# Antibody loops against an LSD1 subclass zinc finger

A cysteine set between two aspartates marked one loop of the target, an LSD1 subclass zinc finger protein from Microbacteriaceae. The binder was an antibody Fv, numbered sequentially along its heavy and light chains. The structures and binding effects described here, however believable, were computed and not measured.

Target: MTLFDGNALAGDLADVLGPDATSARLRCAGCGSLGVLGRARTYRTAMGSVARCVDCDSVLVTVVTDGARRWVAMPGVRAALL

Starting Fv: VH: QVQLVQSGAEVKKPGSSVKVSCKASGGTFRNNLISWVRQAPGQGLEWMGWINLKNGITNYAQKFQGRVIITADESSNTAYMELNSLKSEDTAVYYCAKLAYSTSPSDIGGSGYPLEIWGQGTMVTVSS VL: DIVLTQTPLSLPVSLGDQASISCRSSQSLDNFFGISSLHWYLQKPGQSPKLLIYKASNRASGVPDRFSGSGSGTDFTLKISRVEAEDLGVYFCSQTDYSHIFTFGAGTKLELK

Modelled complex:
Amino acid sequence: MTLFDGNALAGDLADVLGPDATSARLRCAGCGSLGVLGRARTYRTAMGSVARCVDCDSVLVTVVTDGARRWVAMPGVRAALL
Amino acid sequence: QVQLVQSGAEVKKPGSSVKVSCKASGGTFRNNLISWVRQAPGQGLEWMGWINLKNGITNYAQKFQGRVIITADESSNTAYMELNSLKSEDTAVYYCAKLAYSTSPSDIGGSGYPLEIWGQGTMVTVSS
Amino acid sequence: DIVLTQTPLSLPVSLGDQASISCRSSQSLDNFFGISSLHWYLQKPGQSPKLLIYKASNRASGVPDRFSGSGSGTDFTLKISRVEAEDLGVYFCSQTDYSHIFTFGAGTKLELK
């Protein structure tokens, strides 16, 4: 498992959040912090990628691919400012 | 290793307030939250709220909304829990606690980490 | 609000017995990936709670392998394969969500017969 910042998700999220996805500001549902996706703690694993809040480590965004499709979940995002 | 050290026991009269401190020391924190949990004698555990030490945002349990004030001093890495309008049923041990730290692959599936690091507890007695 | 119901509330045992404690949730505790945010603590007299099991089945650091957790959804179990004297105390189940709000079961007191 390798640690990146949220810029590692730029390609995966362009279709969902637009071409500047990693500049999106996300309101963390866990602790209320407002942060830039590009700065989130991001991990790549065998299942996919996860971006976590830098303040409370809650999962903000998860991207999983099964080869044919990309699944994007944003379980820790209360709101996004695009 | 991270440790949480709380202020000493207090005896209070009904109607007064108490303020308990919790100083975090040792190591680096991935999570900036300090939670407060209380336990009346012979009873179970009751979550009261948390504070984000970095930005001061709080979240209170509905039962304590309006009576609890949780604050922080980031420079001393200390959280405070103040409980107002004390009643005899507020007699309890008050704990501060922090979430577990994990980097395992099982964490990709979400948040929901337990409270792993607990302070030693502060007995607050409210005598009528 | 999520309610956790522990059974039994008191569990008398002899040393060496197998013990089993149930925790039932009023709502499913599983997330999108099927991971349950249900945790178990042991509190010995005069001590702070100590984490035993996190996310249903993962043992915390330093916890002996005689402790095991299982379950998903709304039904969870903590088992002790051979009770030792150091295992006596009160066991709590607990759950949390993405907002880091915690609820606790009422506790199960593991005590000698």

Each mutant was built on and compared with the baseline, the best design up to that point.

## The heavy and light loops

The first mutant combined heavy N31→A/N32→Y/W50→S with light H100→N. The starting Fv had no reliable placement on the target, so the old residues had no assignable partners. Predicted affinity was lower. The mutant could not be placed either, leaving the loss unexplained.

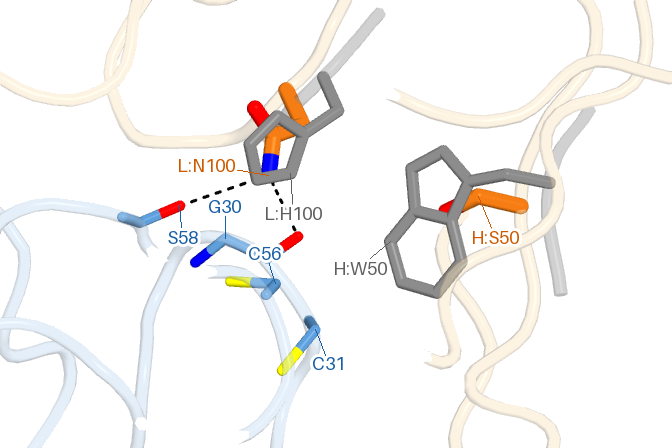
Light H100→N and heavy W50→S with target G30, C31, C56 and S58; old side chains are gray, new ones orange and target residues blue. These views use one predicted model apiece and draw its polar contacts as dashes; the text counts only contacts that most of the models share.

Heavy I108→R/G110→S/S111→G in CDR-H3 came with light F33→Q in CDR-L1, again at positions without known contacts. Predicted affinity fell. Two hydrophobic side chains had become polar, but the pose was still too uncertain to show whether that mattered.

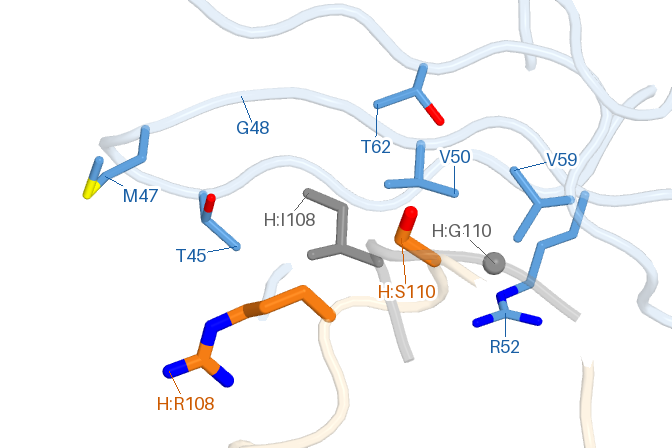
Heavy I108→R/G110→S with target T45, M47, V50, R52 and V59.

Heavy I57→F/Y113→N altered CDR-H2 and CDR-H3 of the same unplaced Fv. Predicted affinity rose, and this became the baseline. A defined pose emerged, with heavy F57 against target G32 and heavy N113 hydrogen bonded to target D57. Glycine leaves room for a flat ring and an amide can donate to a carboxylate, so either change could have helped.

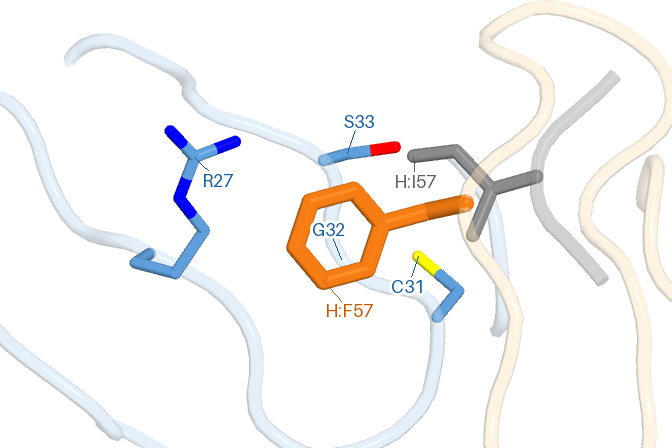
Heavy I57→F with target R27, C31, G32 and S33.

## The cysteine loops and their surroundings

Heavy L33→Y/W50→M/I108→Y was paired with light Y98→Q. Heavy L33 had rested on target C31, and heavy W50 on G30 and C31. Heavy I108 had touched target M1 and Y43, its backbone bonding to R52. Light Y98 had covered target V59, P75 and G76, with backbone hydrogen bonds to G30 and S58. Predicted affinity was far lower, and the pose became unreliable. Disturbing so much packing at once was the likely cause.

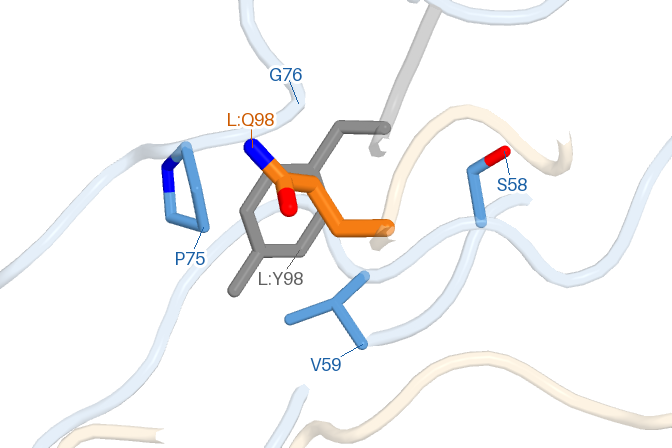
Light Y98→Q with target S58, V59, P75 and G76.

The next mutant carried heavy N31→S/N32→V/T103→D and light H100→N. Heavy N31 and N32 had grazed target D55, N31 also brushing C56, while heavy T103 had no lasting partner. Light H100 had lain against target C56 and S58 and bonded to the G30 backbone. The result was a predicted gain, and all four changes were kept.

Heavy V32 now packed against target C31 and D55, forming a main-chain hydrogen bond with the latter, and heavy D103 approached target R41. Light N100 kept the G30 bond and added one to S58, while heavy K54 gained a salt bridge to target D55. A closer fit around the cysteine loops probably helped, though no change was isolated.

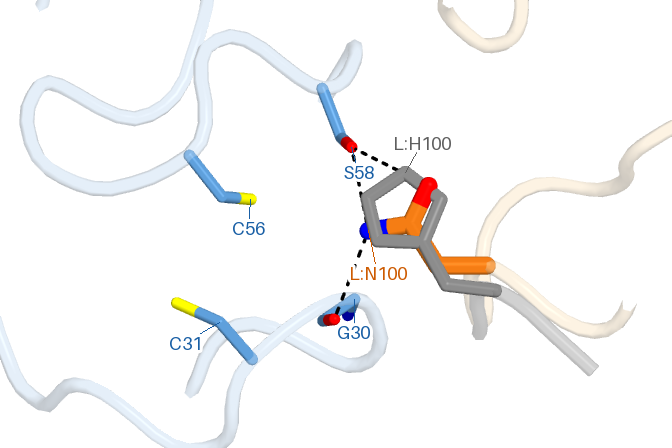
Light H100→N with target G30, C31, C56 and S58.

Heavy V32→A/Y101→L/S102→H went in with light F32→P. Heavy V32 had held target C31 and D55, and heavy Y101 had spanned R41 and V54 through D57, bonding to the V54 backbone. The heavy S102 backbone had bonded to target R41 and D57, and light F32 had covered T62, V64 and A73. Predicted affinity fell. Heavy A32 kept only its backbone bond, heavy L101 reached only target D57, and the other two disengaged. The combined loss of contact was a plausible reason.

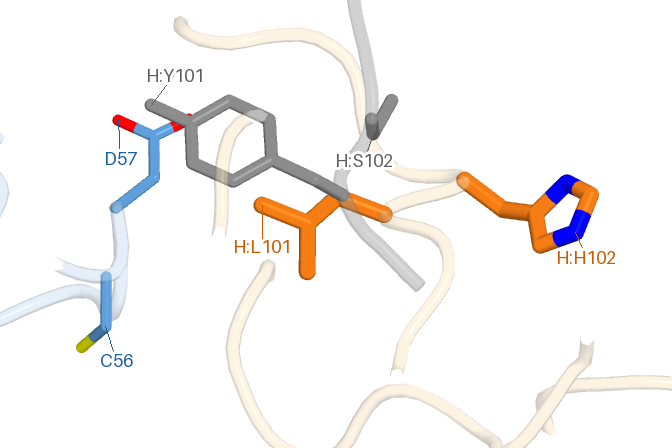
Heavy Y101→L/S102→H with target C56 and D57, the old binder laid onto the new pose.

## CDR-L1 and CDR-H3

Heavy S104→Y/P114→S accompanied light F32→N/I35→G. Only light F32 had steady partners, target T62, V64 and A73. Predicted affinity was higher, and the set entered the baseline. Light N32 touched just V64, the other new residues stayed clear of the target, and heavy L33 picked up target C56. The light F32 ring was evidently dispensable here, but the contacts did little to explain the gain.

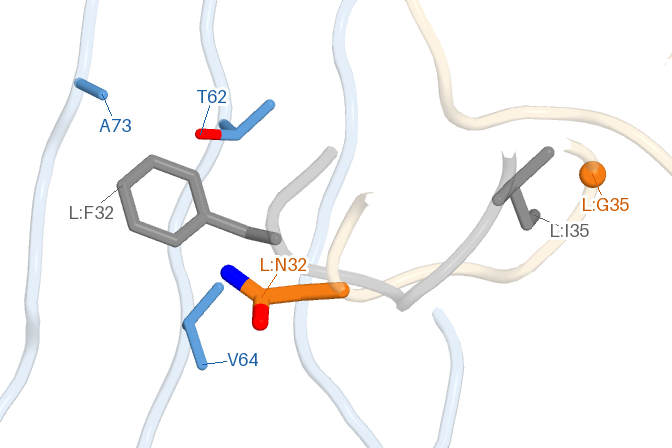
Light F32→N/I35→G with target T62, V64 and A73.

Heavy V32→Y/Y101→L was combined with light D30→V/N32→D. Heavy V32 had engaged target D55, and heavy Y101 still spanned R41 and V54 through D57. Light N32 had touched target V64, and light D30 had no regular partner. Predicted affinity was essentially unchanged, so the baseline stayed.

Heavy Y32 left the target and heavy L101 kept only D57, while light D32 still met V64. New bonds from heavy S31 and N55 to the backbone of target D55 and C31, respectively, may have compensated. The broad coverage of heavy Y101 was therefore replaceable in at least this setting.

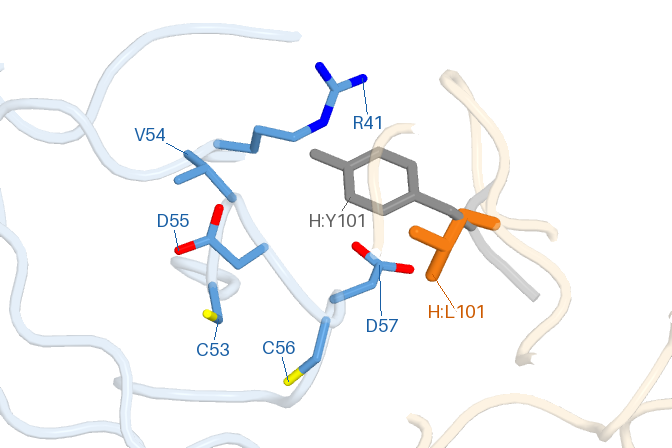
Heavy Y101→L with target R41 and C53 through D57.

Heavy N113→F, made alone, replaced an amide that hydrogen bonded to target R52 and D57. This gave a predicted loss. The ring leaned on D57 but formed neither bond, and heavy V32 lost its backbone link to target D55. This charged spot appeared to favor a compact polar side chain.

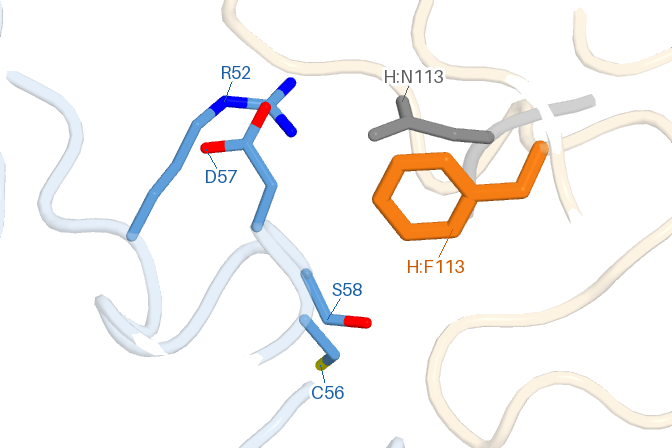
Heavy N113→F with target R52, C56, D57 and S58.

Heavy R30→Y/L99→F was joined by light F33→L/S99→I. Heavy R30 had sat near the like charge of target R41, heavy L99 had skimmed C56, and light S99 had skimmed A29 and G30. Light F33 had spread across target M47, G48, S49, V50, T62 and V64. Predicted affinity fell steeply, and no dependable pose remained. Shrinking light F33 was one suspect, and crowding from the larger residues at heavy 99 and light 99 was another.

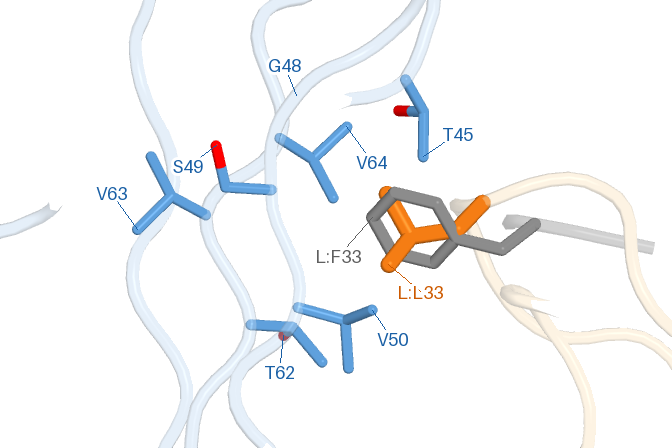
Light F33→L with target G48, S49, V50, T62 and V64.

## The acidic loop

In heavy L99→F/Y101→G/G110→W with light S99→T, the main contact at stake was heavy Y101 across target R41 and V54 through D57. Heavy L99 had only brushed target C56, heavy G110 had brushed V59, and light S99 A29 and G30. Predicted affinity was lower. Heavy G101 lost touch and heavy F99 met target D57, while heavy W110 and light T99 stayed marginal. Heavy N113 also lost its bond to target R52. The new bulk apparently failed to make up for these losses.

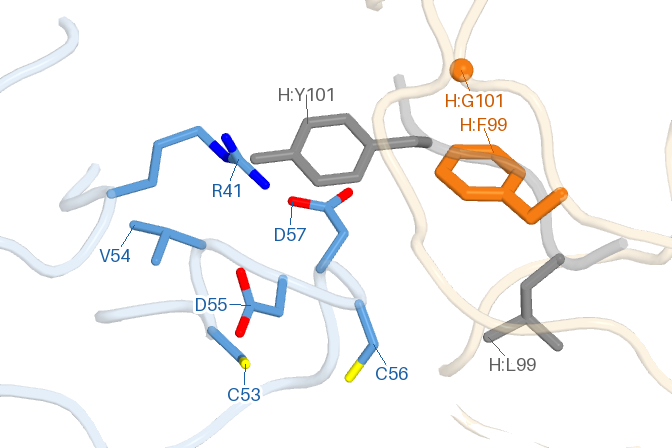
Heavy Y101→G/L99→F with target R41 and C53 through D57.

Heavy N55→L/Y101→K/N113→Y came with light S99→D. Heavy N55 had bonded to the target G32 backbone, and heavy N113 to R52 and D57. Heavy Y101 had covered the acidic loop, with light S99 just reaching target A29 and G30. A large predicted loss followed.

Heavy L55 traded its bond for packing on target S33, light D99 met A29, and heavy K101 found no steady partner despite the nearby aspartates. Heavy Y113 still bonded to target R52 and D57, so those bonds alone were not enough. Heavy V32, N52 and S102 each lost a hydrogen bond, suggesting a wider shift in fit.

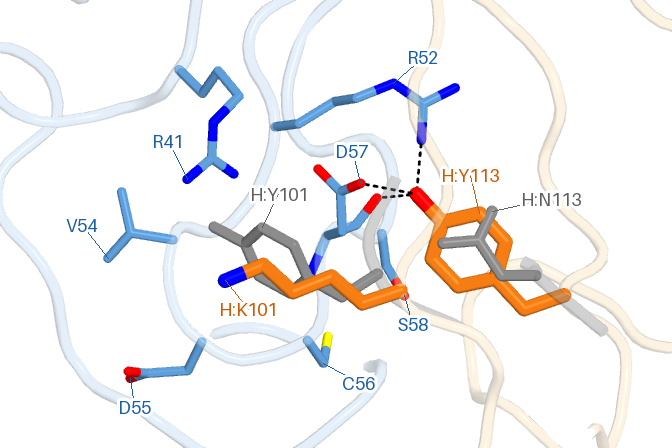
Heavy N113→Y/Y101→K with target R41, R52 and V54 through S58.

Heavy V32→F/L33→I/P105→Q/G109→A altered residues that had touched target D55, the C31 and C56 pair, Y43 and, faintly, R52, in that order. Predicted affinity was much lower. Heavy F32 and Q105 made no lasting contact, I33 kept only target C31, and A109 remained peripheral. Heavy K54 lost its salt bridge to target D55, and heavy N52 and N55 lost their bonds to S33 and G32. Reshaping CDR-H1 may have unsettled the neighboring CDR-H2.

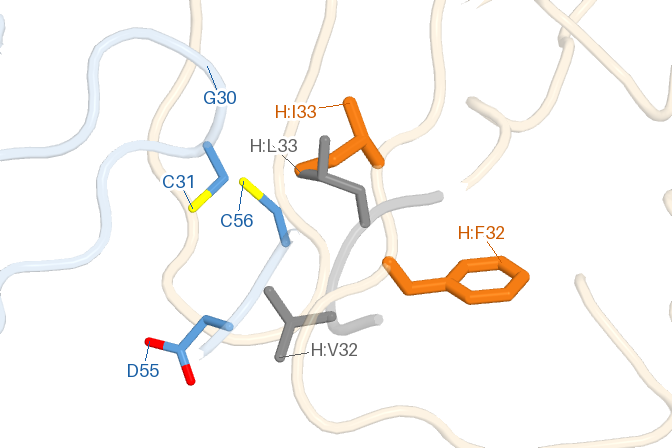
Heavy L33→I/V32→F with target G30, C31, D55 and C56.

## The strands and their arginines

Heavy D107→N removed the charge from a CDR-H3 residue with no consistent target contact. Predicted affinity rose, and the change was carried forward. Heavy N107 just reached target R52, and heavy N113 added a bond to the target D57 backbone. Losing an acid near an arginine is not an obvious advantage, so the benefit may have come indirectly through loop shape.

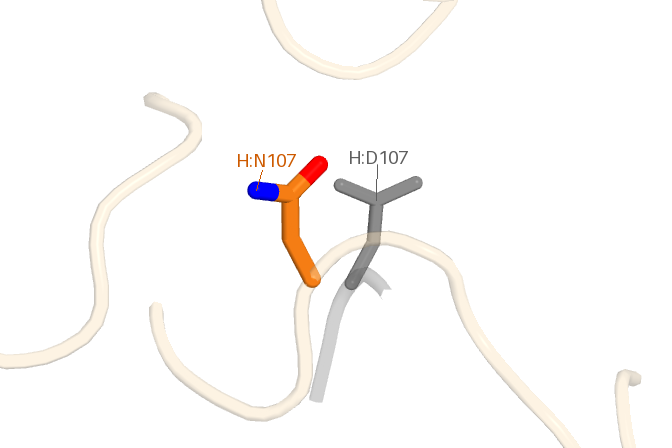
Heavy D107→N, with no target residue near enough to be drawn.

Heavy D103→Q and light F33→L were made together. Heavy D103 had formed a salt bridge with target R41 and backbone bonds to R41 and Y43. Light F33 had covered target M47, G48, V50, T62 and V64. Predicted affinity fell sharply. Heavy Q103 disengaged, light L33 kept only T62 and V64, and heavy Y101 let go of target V54. A neutral amide cannot form a salt bridge and leucine covers less surface than phenylalanine, so both changes may have contributed.

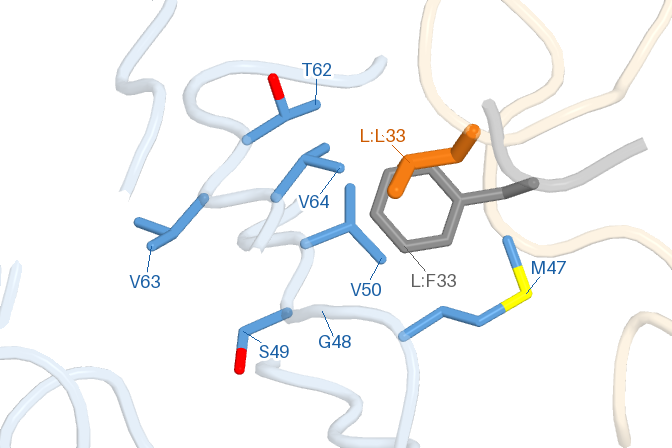
Light F33→L with target M47 through V50 and T62 through V64.

Heavy L99→M/Y104→L replaced a leucine resting on target C56 and a tyrosine that grazed M1. The outcome was a predicted loss. Neither new residue held the target, heavy D103 lost its salt bridge to R41, and heavy S102 and N113 lost bonds to D57 and R52. The old side chains may have helped position CDR-H3.

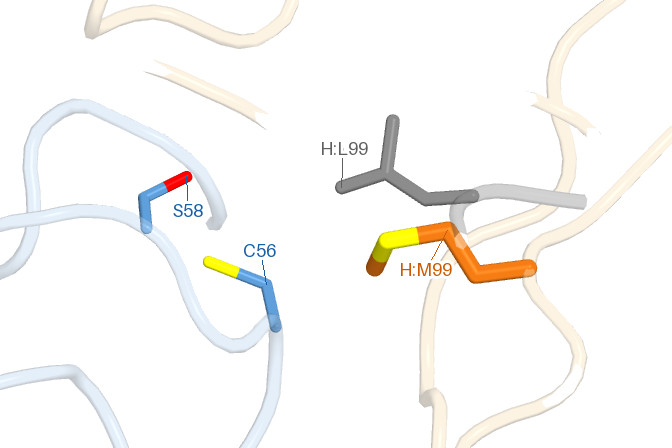
Heavy L99→M with target C56 and S58.

Heavy V32→F/S102→L changed two residues that had used their backbones, V32 bonding to and packing against target D55, and S102 bonding to R41 and D57. Predicted affinity was lower. Heavy L102 kept those bonds, but heavy F32 only skimmed D55, and heavy D103 lost its salt bridge and its bond to target Y43. The extra bulk may have displaced neighboring contacts.

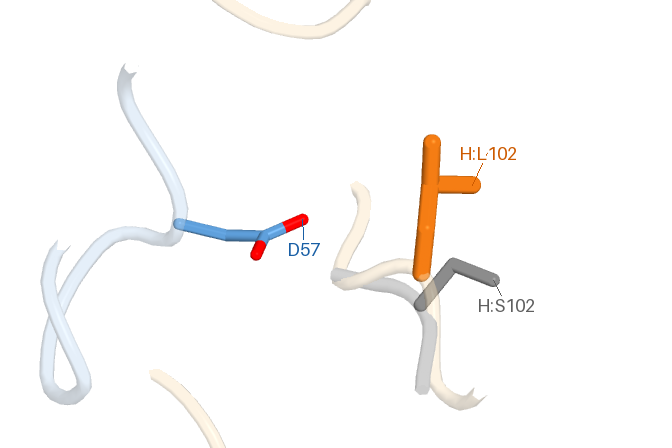
Heavy S102→L with target D57.

## The whole interface

The best design was the baseline that followed heavy D107→N. It carried heavy N31→S/N32→V/I57→F/T103→D/S104→Y/D107→N/Y113→N/P114→S and light F32→N/I35→G/H100→N. Its predicted affinity was far higher than that of the starting Fv, and its interface was modelled with confidence.

Final Fv: VH: QVQLVQSGAEVKKPGSSVKVSCKASGGTFRSVLISWVRQAPGQGLEWMGWINLKNGFTNYAQKFQGRVIITADESSNTAYMELNSLKSEDTAVYYCAKLAYSDYPSNIGGSGNSLEIWGQGTMVTVSS VL: DIVLTQTPLSLPVSLGDQASISCRSSQSLDNNFGGSSLHWYLQKPGQSPKLLIYKASNRASGVPDRFSGSGSGTDFTLKISRVEAEDLGVYFCSQTDYSNIFTFGAGTKLELK

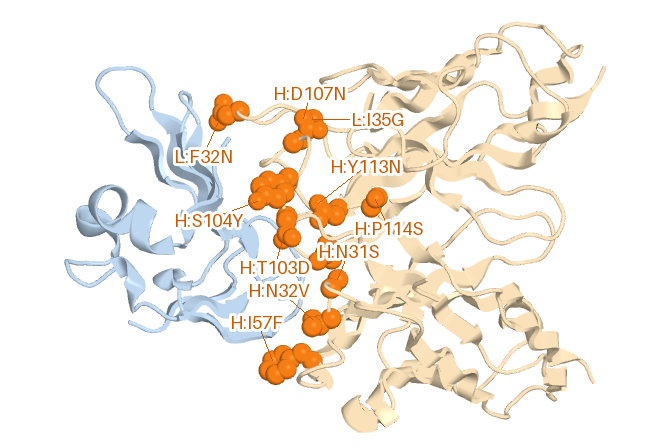
The final complex, with the target pale blue, the binder pale orange and side chains that differ from the start as orange spheres.

The predictions favored polar partners for the target's charged residues: an acid at heavy 103 for R41, a lysine at heavy 54 for D55, and a small amide at heavy 113 between R52 and D57. Heavy V32 and S102 bonded through their backbones, while heavy N52 and N55 and light N100 supplied hydrogen bonds along target G30 to S33.

Nonpolar packing surrounded these bonds. Heavy L33, W50 and L99 lay on the cysteine loops, heavy F57 on target R27 and G32, and heavy P105 and I108 on Y43. Light F33 covered the patch around target V50 and V64, and light Y98 covered V59 and P75. Heavy Y101 spanned the acidic loop, though one mutant tolerated leucine there.

The predictions argued most directly against phenylalanine at heavy 113. Mutants with a smaller residue at light 33, a replacement for heavy L99, more bulk at heavy 102 or phenylalanine at heavy 32 also had lower predicted affinity, although each carried other changes too.